A serine at the start of a helix marks this site on an acyl carrier protein from Rhodobacterales, with a largely hydrophobic surface beside it and acidic residues around the edge. The binder is a nanobody, numbered sequentially along its chain rather than by an antibody scheme. All structures are models, and every effect on binding is predicted from them rather than measured.

Target sequence: MPNDLIHHALTSEIAARRPDIDAAALRDPAATLNDLGIDSLMVVDLIMEFAERYGADLETVLDGVEPPQSLADFTALLSTFQQKAA

Starting nanobody: QVQLQQSGGGLVQAGGSLRLSCAASGRTSSIIFTGWFRQAPGKEREFVGGILIIVGIITYADSVRGRFTISRDDAKATVYLQMNSLKPEDTAVYYCATMSRPGRLTSPEDYGIWGQGTQVTVSS

Structure prediction before any mutation:
Amino acid sequence: MPNDLIHHALTSEIAARRPDIDAAALRDPAATLNDLGIDSLMVVDLIMEFAERYGADLETVLDGVEPPQSLADFTALLSTFQQKAA
Amino acid sequence: QVQLQQSGGGLVQAGGSLRLSCAASGRTSSIIFTGWFRQAPGKEREFVGGILIIVGIITYADSVRGRFTISRDDAKATVYLQMNSLKPEDTAVYYCATMSRPGRLTSPEDYGIWGQGTQVTVSS
């Protein structure tokens, strides 16, 4: 399903930037970004990366959005980048 | 088009504080990220921190985390850099800059519009 692919893409990018994070911790969609040690610089960097990857207009996809707190939240946000770009 | 007008800066003793302002005018709704950079003599521009405007996510470089604070006033389209506990190594020309499309946050070349620069000098 598209969310599974987006979750995998997100966690692959996290693992590339933070190879010290346990791969098992990244498989839990309920894991919070705070508990994983993922800081705001990385969150914004990933938002920018995926917006460019999917051709999303950030003004559109981020309107009314709250900062993601978990991997599931982040995956759900990024899935809107792909949908609204289409 | 967007224009950025900076204000603040000056000379301060170590341990002191300064507040920089970056006022945007023109088509300000197109701004997605406002970043602060600094450039010491003989060095490259260095990312200090910034704000993803629509969501309000604020981020800082490690060297200033806990000492510098970014805030904004949406009514004035202005972003602020509050600098506390200043050290001589903070001495630099400070620039604000904006992105209107996705880019690398710490790469000056990905920012399209720049403020004029403000000197901050911290004496020991």
């Amino acid at each position: 399903m598209p969310n599974d692919l987006i979750h995998h893409a997100l966690t692959s990018e996290i693992a590339a930037r933070r190879p010290d994070i346990d791969a098992a911790a990244l498989r839990d969609p309920a894991a919070t970004l705070n508990d994983l040690g993922i800081d705001s610089l990385m969150v914004v960097d990933l938002i920018m990366e995926f917006a460019e990857r999917y051709g999303a207009d950030l003004e559109t996809v981020l309107d009314g959005v709250e900062p993601p707190q978990s991997l599931a939240d982040f995956t759900a946000l990024l899935s809107t980048f792909q949908q609204k770009a289409a | 088009q967007v224009q950025l007008q900076q204000s603040g800066g000056g000379l301060v003793q170590a341990g002191g504080s300064l507040r920089l302002s970056c006022a945007a005018s023109g088509r300000t709704s197109s701004i997605i990220f406002t970043g602060w950079f600094r450039q010491a003599p003989g060095k490259e521009r260095e990312f200090v921190g910034g704000i993803l405007i629509i969501v309000g996510i604020i981020t800082y470089a490690d060297s200033v985390r806990g000492r510098f604070t970014i805030s904004r006033d949406d009514a004035k389209a202005t972003v602020y850099l509050q600098m506390n506990s200043l050290k001589p190594e903070d001495t630099a020309v400070y620039y604000c800059a904006t992105m209107s499309r996705p880019g690398r946050l710490t790469s000056p070349e990905d920012y399209g519009i720049w403020g004029q620069g403000t000197q901050v000098t911290v004496s020991s």

The nanobody's CDR2 lies against the target's Ser40, Val44, Leu62 and Pro67, while CDR1 and CDR3 meet around the target's Met48. Each trial is compared with the parent sequence, the best design up to that point.

## Trial 1: Thr59Met/Ser107Leu

Thr59 in CDR2 packs against the target's Ser40 and Leu41, hydrogen bonding to Ser40 and the Leu41 backbone. Ser107 in CDR3 has no lasting contact. The variant is predicted to bind more tightly and becomes the parent sequence. Met59 gives up the hydrogen bonds, as does the neighboring Ile58 backbone, but reaches the target's Val44. Leu107 stays off the interface. Added hydrophobic contact may explain the gain, though neither substitution is tested alone.

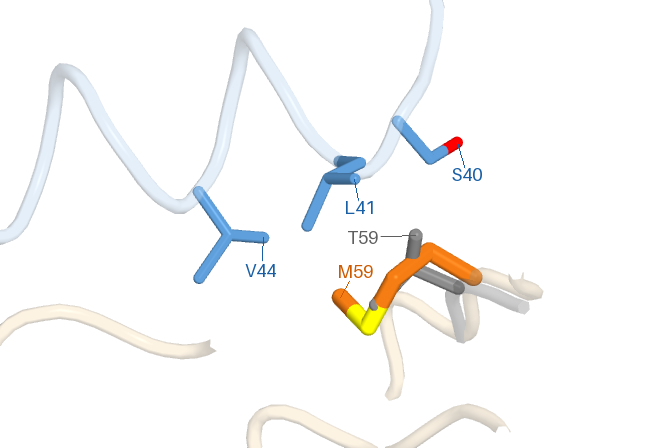
Thr59Met beside the target's Ser40, Leu41 and Val44, with the old side chain gray, the new one orange and target residues blue. Only one of the repeated predictions is pictured each time, with dashes for its possible hydrogen bonds; only those that persist from model to model count as bonds in the text.

## Trial 2: Met59Glu

Met59 rests on the target's Ser40, Leu41 and Val44. Glutamate here is computed to be strongly unfavorable, and no reliable pose emerges. A carboxylate probably pays heavily for shedding water beside these hydrophobic residues, a cost that neutral threonine and methionine avoid.

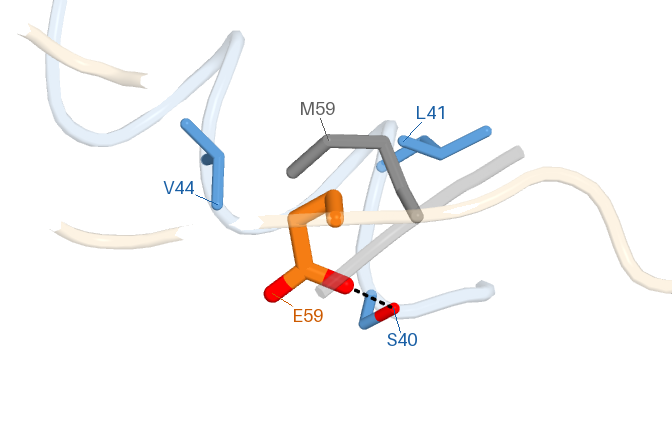
Met59Glu with the target's Ser40, Leu41 and Val44.

## Trial 3: Ile32Leu/Ile57Val

Ile32 in CDR1 touches the target's Leu58, and Ile57 in CDR2 touches its Ser40, Val44 and Pro67. The pair comes out far behind in the prediction. The binder's placement is too uncertain to read contacts from, and either substitution could be responsible.

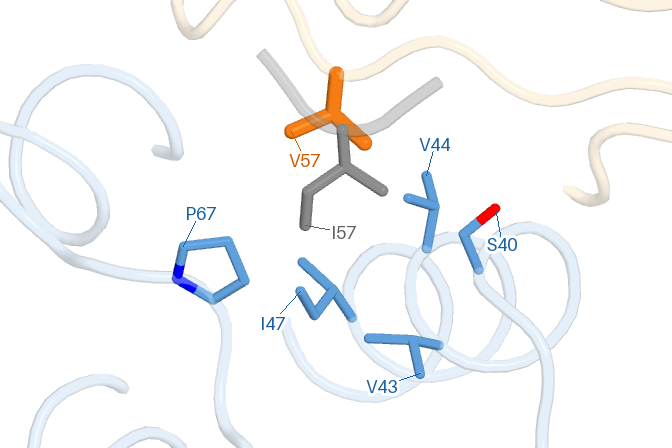
Ile57Val among the target's Ser40, Val43, Val44, Ile47 and Pro67.

## Trial 4: Ser29Asp/Pro102Phe

Ser29 in CDR1 grazes the target's Glu59, while Pro102 in CDR3 sits on its Met48, Ala51 and Leu58. This variant scores far below the parent sequence, without a dependable pose. Aspartate might repel Glu59, or phenylalanine might be too bulky for the proline's place.

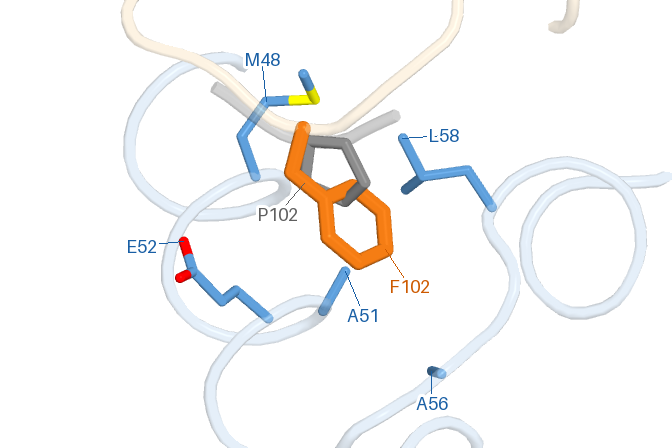
Pro102Phe near the target's Met48, Ala51, Glu52, Ala56 and Leu58.

## Trial 5: Ser29Thr/Phe33Met/Gly103Gln

Phe33 in CDR1 covers the target's Val44 and Met48. Ser29 only brushes the target's Glu59, as Gly103 in CDR3 does its Met48. The design is predicted to bind much more weakly. Thr29 and Gln103 remain marginal, while Met33 loses Val44 and hardly reaches Met48. Losing the broad aromatic face is a plausible cause, though it is not isolated.

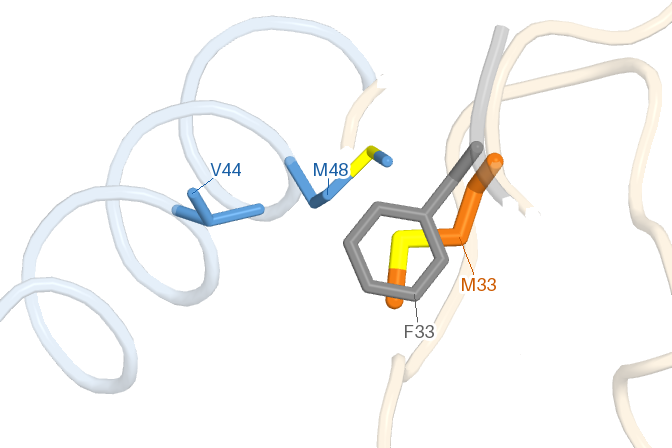
Phe33Met over the target's Val44 and Met48.

## Trial 6: Ile57Val

Ile57, which meets the target's Ser40, Val44 and Pro67, now changes alone. Valine comes out far behind in the prediction, with no trustworthy pose. It is just one carbon smaller, which suggests that this position needs reach to fill the space between the target's helix and loop. This substitution could by itself account for trial 3.

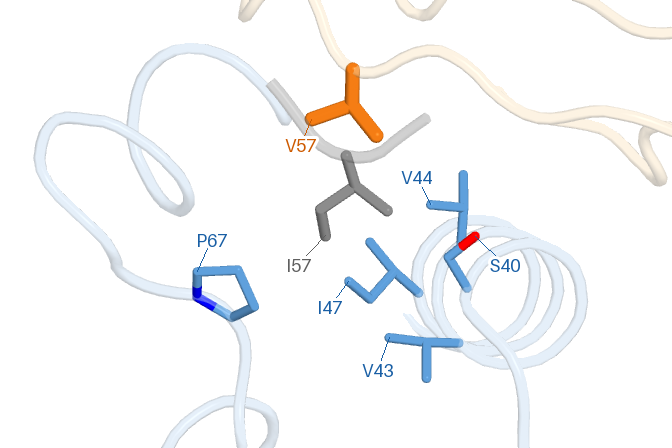
Ile57Val with the target's Ser40, Val43, Val44, Ile47 and Pro67.

## Trial 7: Ile54Tyr/Val55Glu/Met59Thr

In CDR2, Ile54 lies on the target's Glu59 and Leu62, Val55 on its Leu62 and Pro67, and Met59 on its Ser40, Leu41 and Val44. The combination is computed to be very unfavorable. Thr59 recovers its hydrogen bonds, but Tyr54 loses Leu62, and Glu55 lies against Leu62, Val65 and Pro67. A charge on that nonpolar patch seems a likely liability, although the other substitutions may contribute.

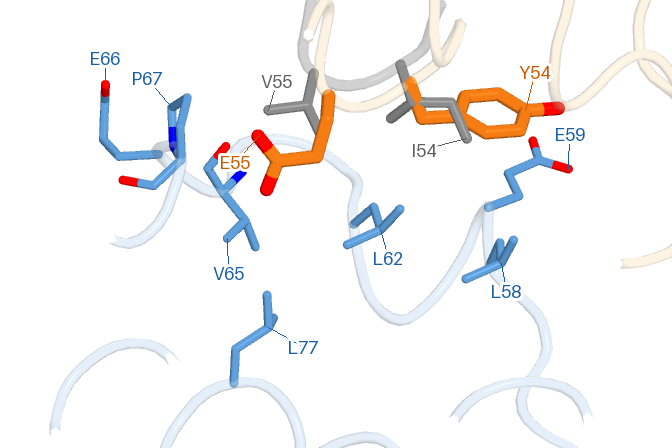
Val55Glu and Ile54Tyr near the target's Glu59, Leu62, Val65 and Pro67.

## Trial 8: Val55Leu

Val55 contacts the target's Leu62 and Pro67. Leucine scores above it and is carried into the parent sequence. Leu55 keeps Leu62 and trades Pro67 for Val65. The longer nonpolar side chain probably fits better where the target's helix runs into a loop.

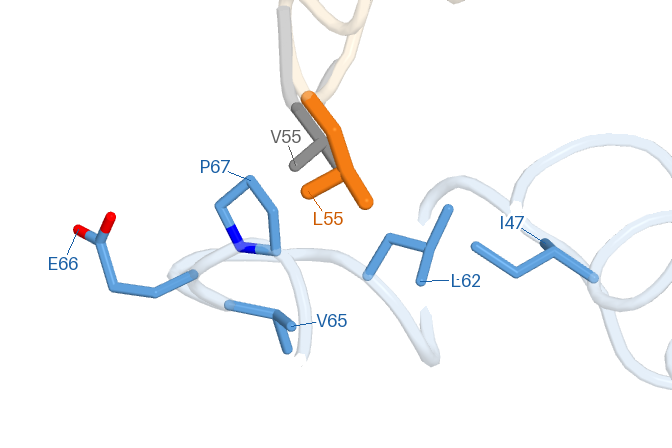
Val55Leu among the target's Ile47, Leu62, Val65, Glu66 and Pro67.

## Trial 9: Ile32Pro

In this parent sequence, Ile32 touches the target's Met48 and Leu58. With proline, the nanobody is predicted to bind more weakly. Pro32 retains only Leu58, and a new salt bridge from the binder's Arg101 to the target's Glu52 does not compensate. Reduced packing or a constrained CDR1 backbone could be the cause.

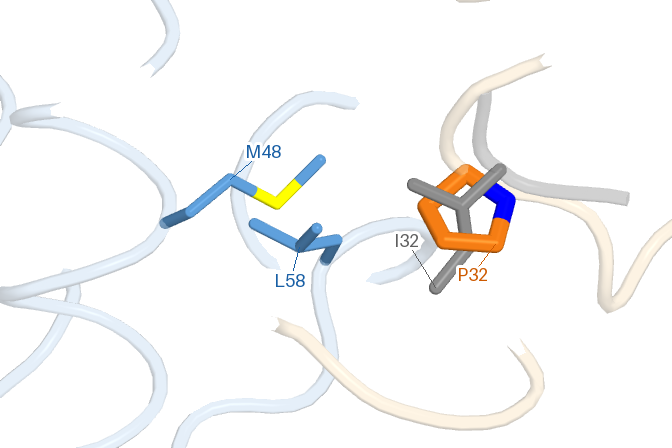
Ile32Pro beside the target's Met48 and Leu58.

## Trial 10: Ile32Asn/Ile54Pro

Ile32 again starts on the target's Met48 and Leu58, and Ile54 on its Glu59 and Leu62. The prediction is about level, so the parent sequence stands. Asn32 keeps Leu58 and hydrogen bonds to the Glu59 backbone, while Pro54 keeps Leu62. That bond and extra packing by the binder's Leu52, Leu55 and Pro102 may offset what is lost. Contact between position 32 and Met48 thus appears dispensable.

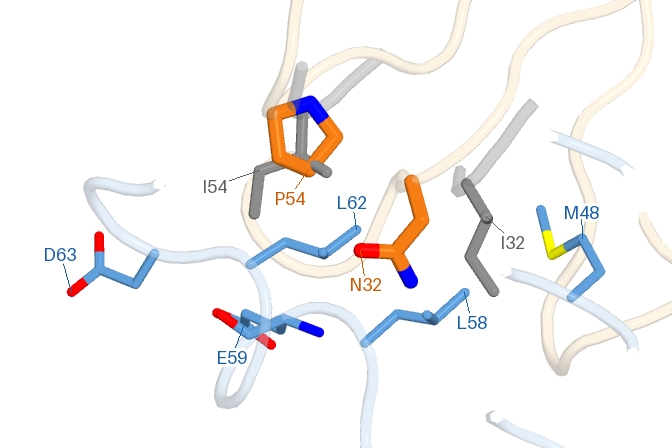
Ile54Pro and Ile32Asn with the target's Met48, Leu58, Glu59, Leu62 and Asp63.

## Trial 11: Leu55Ile/Arg104Asp

Leu55 packs against the target's Leu62 and Val65, and Arg104 in CDR3 has no persistent partner. The variant scores well below the parent sequence. Ile55 touches the same residues and Asp104 none steadily, so contacts do not explain the drop. Reversing a positive charge near an acidic target could matter, as could isoleucine's different branching.

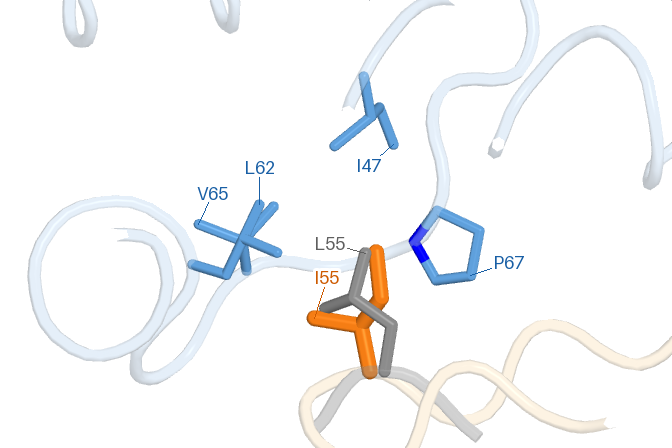
Leu55Ile next to the target's Ile47, Leu62, Val65 and Pro67.

## Trial 12: Ile57Leu/Met59Thr/Leu105Pro

Ile57 meets the target's Ser40, Val44 and Pro67, and Met59 its Ser40, Leu41 and Val44. Leu105 in CDR3 lies on the target's Leu41, Val44 and Met48. The design comes out ahead in the prediction, and all three substitutions enter the parent sequence. Leu57 exchanges Ser40 for Val43, and Pro105 exchanges Met48 for Asp45. Thr59 again hydrogen bonds to Ser40 and the Leu41 backbone, and the binder's Ile58 backbone rejoins Ser40. Polar anchoring with rearranged packing may be the advantage, but the credit cannot be divided.

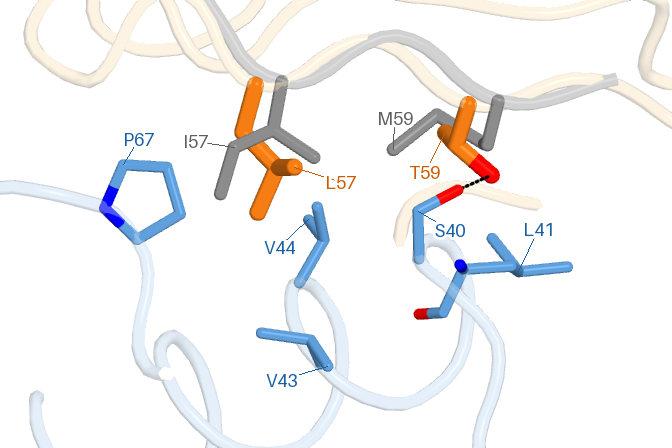
Ile57Leu and Met59Thr with the target's Ser40, Leu41, Val43, Val44 and Pro67.

## Trial 13: Ile58Val

The binder's Ile58 in CDR2 reaches the target's Ser40 through a backbone hydrogen bond. Valine leaves predicted binding essentially unchanged and is not adopted. The bond survives, as expected for a contact that does not use the side chain.

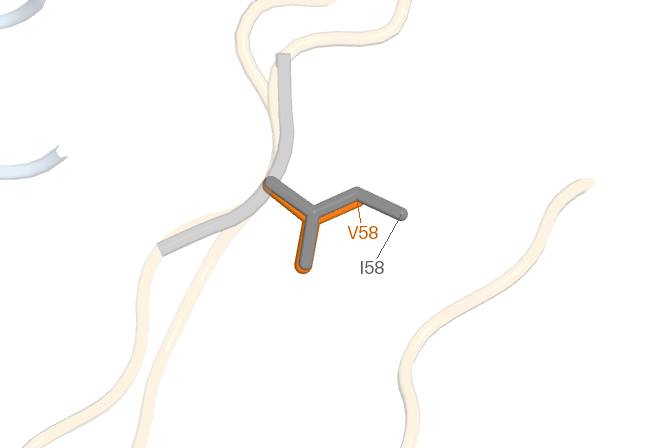
Ile58Val, with no target residue near enough to be drawn.

## Trial 14: Phe33Ser/Pro102Ala

Phe33 covers the target's Val44 and Met48, and Pro102 its Met48 and Ala51. Shrinking both is computed to be highly unfavorable. Ser33 and Ala102 only skim the surface, and the hydrogen bonds from the binder's Ile58 and Thr59 disappear. Stripping the packing around Met48 may unsettle the wider interface.

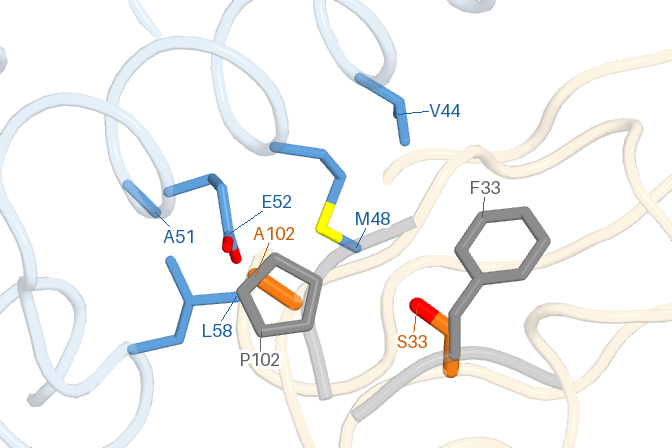
Pro102Ala and Phe33Ser near the target's Val44, Met48, Ala51, Glu52 and Leu58.

## Trial 15: Ser29Ala/Ile54Asp

Ser29 is at the fringe of the target's Glu59, while Ile54 rests on that residue and Leu62. The variant scores about even, and the parent sequence is retained. Ala29 and Asp54 keep the same partners, and the binder's Leu52 and Leu55 gain contact with the target's Leu62 and Glu66, respectively. Position 54 may be exposed enough for a carboxylate to stay hydrated.

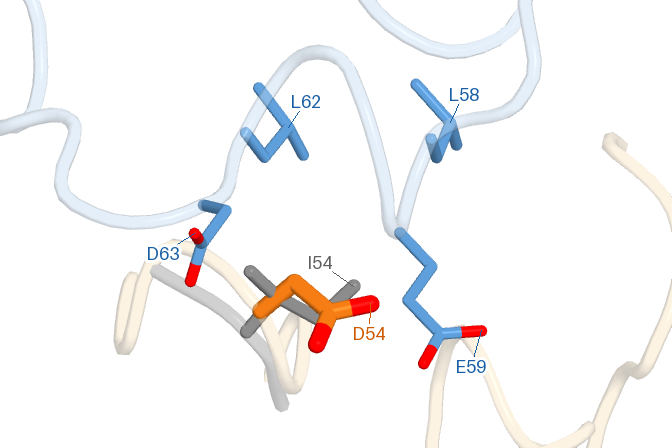
Ile54Asp beside the target's Leu58, Glu59, Leu62 and Asp63.

## Trial 16: Ser29Asn/Phe33Ile/Leu57Met

Ser29 grazes the target's Glu59, Phe33 spans its Val44 and Met48, and Leu57 meets its Val43, Val44 and Pro67. The variant is predicted to bind more weakly and is set aside. Asn29 stays peripheral and Met57 adds Ser40, but Ile33 loses Val44 and Thr59 loses its hydrogen bond to Ser40. Either loss could contribute.

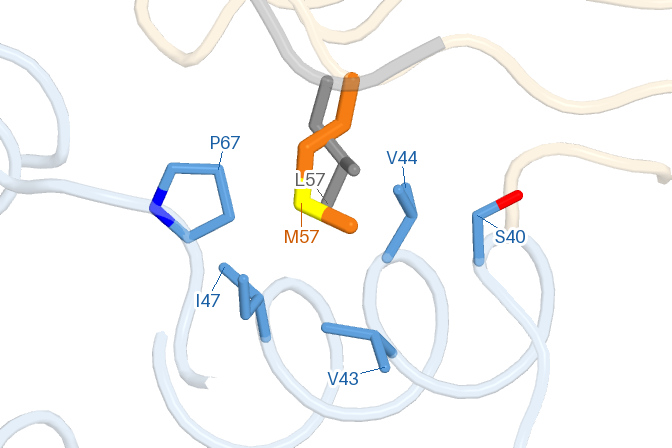
Leu57Met among the target's Ser40, Val43, Val44, Ile47 and Pro67.

## The resulting design

The best design comes from trial 12 and differs from the start by Val55Leu/Ile57Leu/Leu105Pro/Ser107Leu. It is predicted to bind much more tightly than the starting nanobody, with a confidently modelled interface.

Final nanobody: QVQLQQSGGGLVQAGGSLRLSCAASGRTSSIIFTGWFRQAPGKEREFVGGILIILGLITYADSVRGRFTISRDDAKATVYLQMNSLKPEDTAVYYCATMSRPGRPTLPEDYGIWGQGTQVTVSS

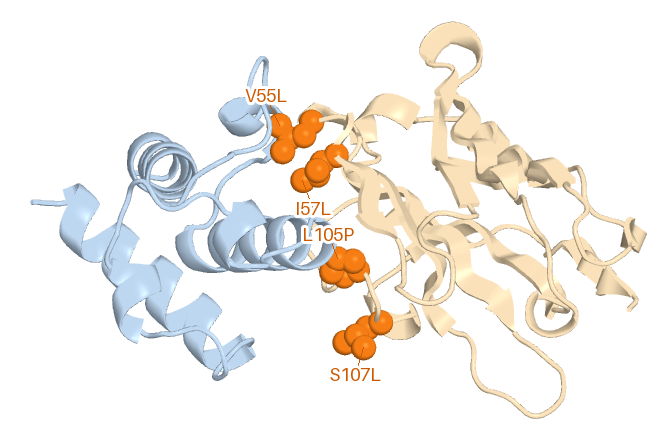
The final complex, with the target pale blue, the binder pale orange and side chains that differ from the start as orange spheres.

## What this target wants

The predictions favor close nonpolar packing along the target's helix from Leu41 to Ala51 and across its Leu62, Val65 and Pro67. The clearest evidence comes from single substitutions in the binder: leucine is preferred to valine at 55, and position 57 needs more than valine, with isoleucine or leucine serving. Phe33 and Pro102 flank the target's Met48, and every design replacing either falls behind in the prediction, though always alongside other changes. Pro105 covers the target's Leu41 and Val44.

Position 59 suits a neutral side chain, either methionine for packing or threonine, which joins the backbone of binder residue 58 in hydrogen bonding to the target's Ser40. The final model also places framework Arg65 in a salt bridge with the target's Asp39, with the binder's like-charged Asp62 nearby; neither was varied.

Binder positions 54 and 58 appear more forgiving. The predictions argue against glutamate at 59, valine at 57 and proline at 32, and, less certainly, against a charge at 55 or an acid in place of Arg104.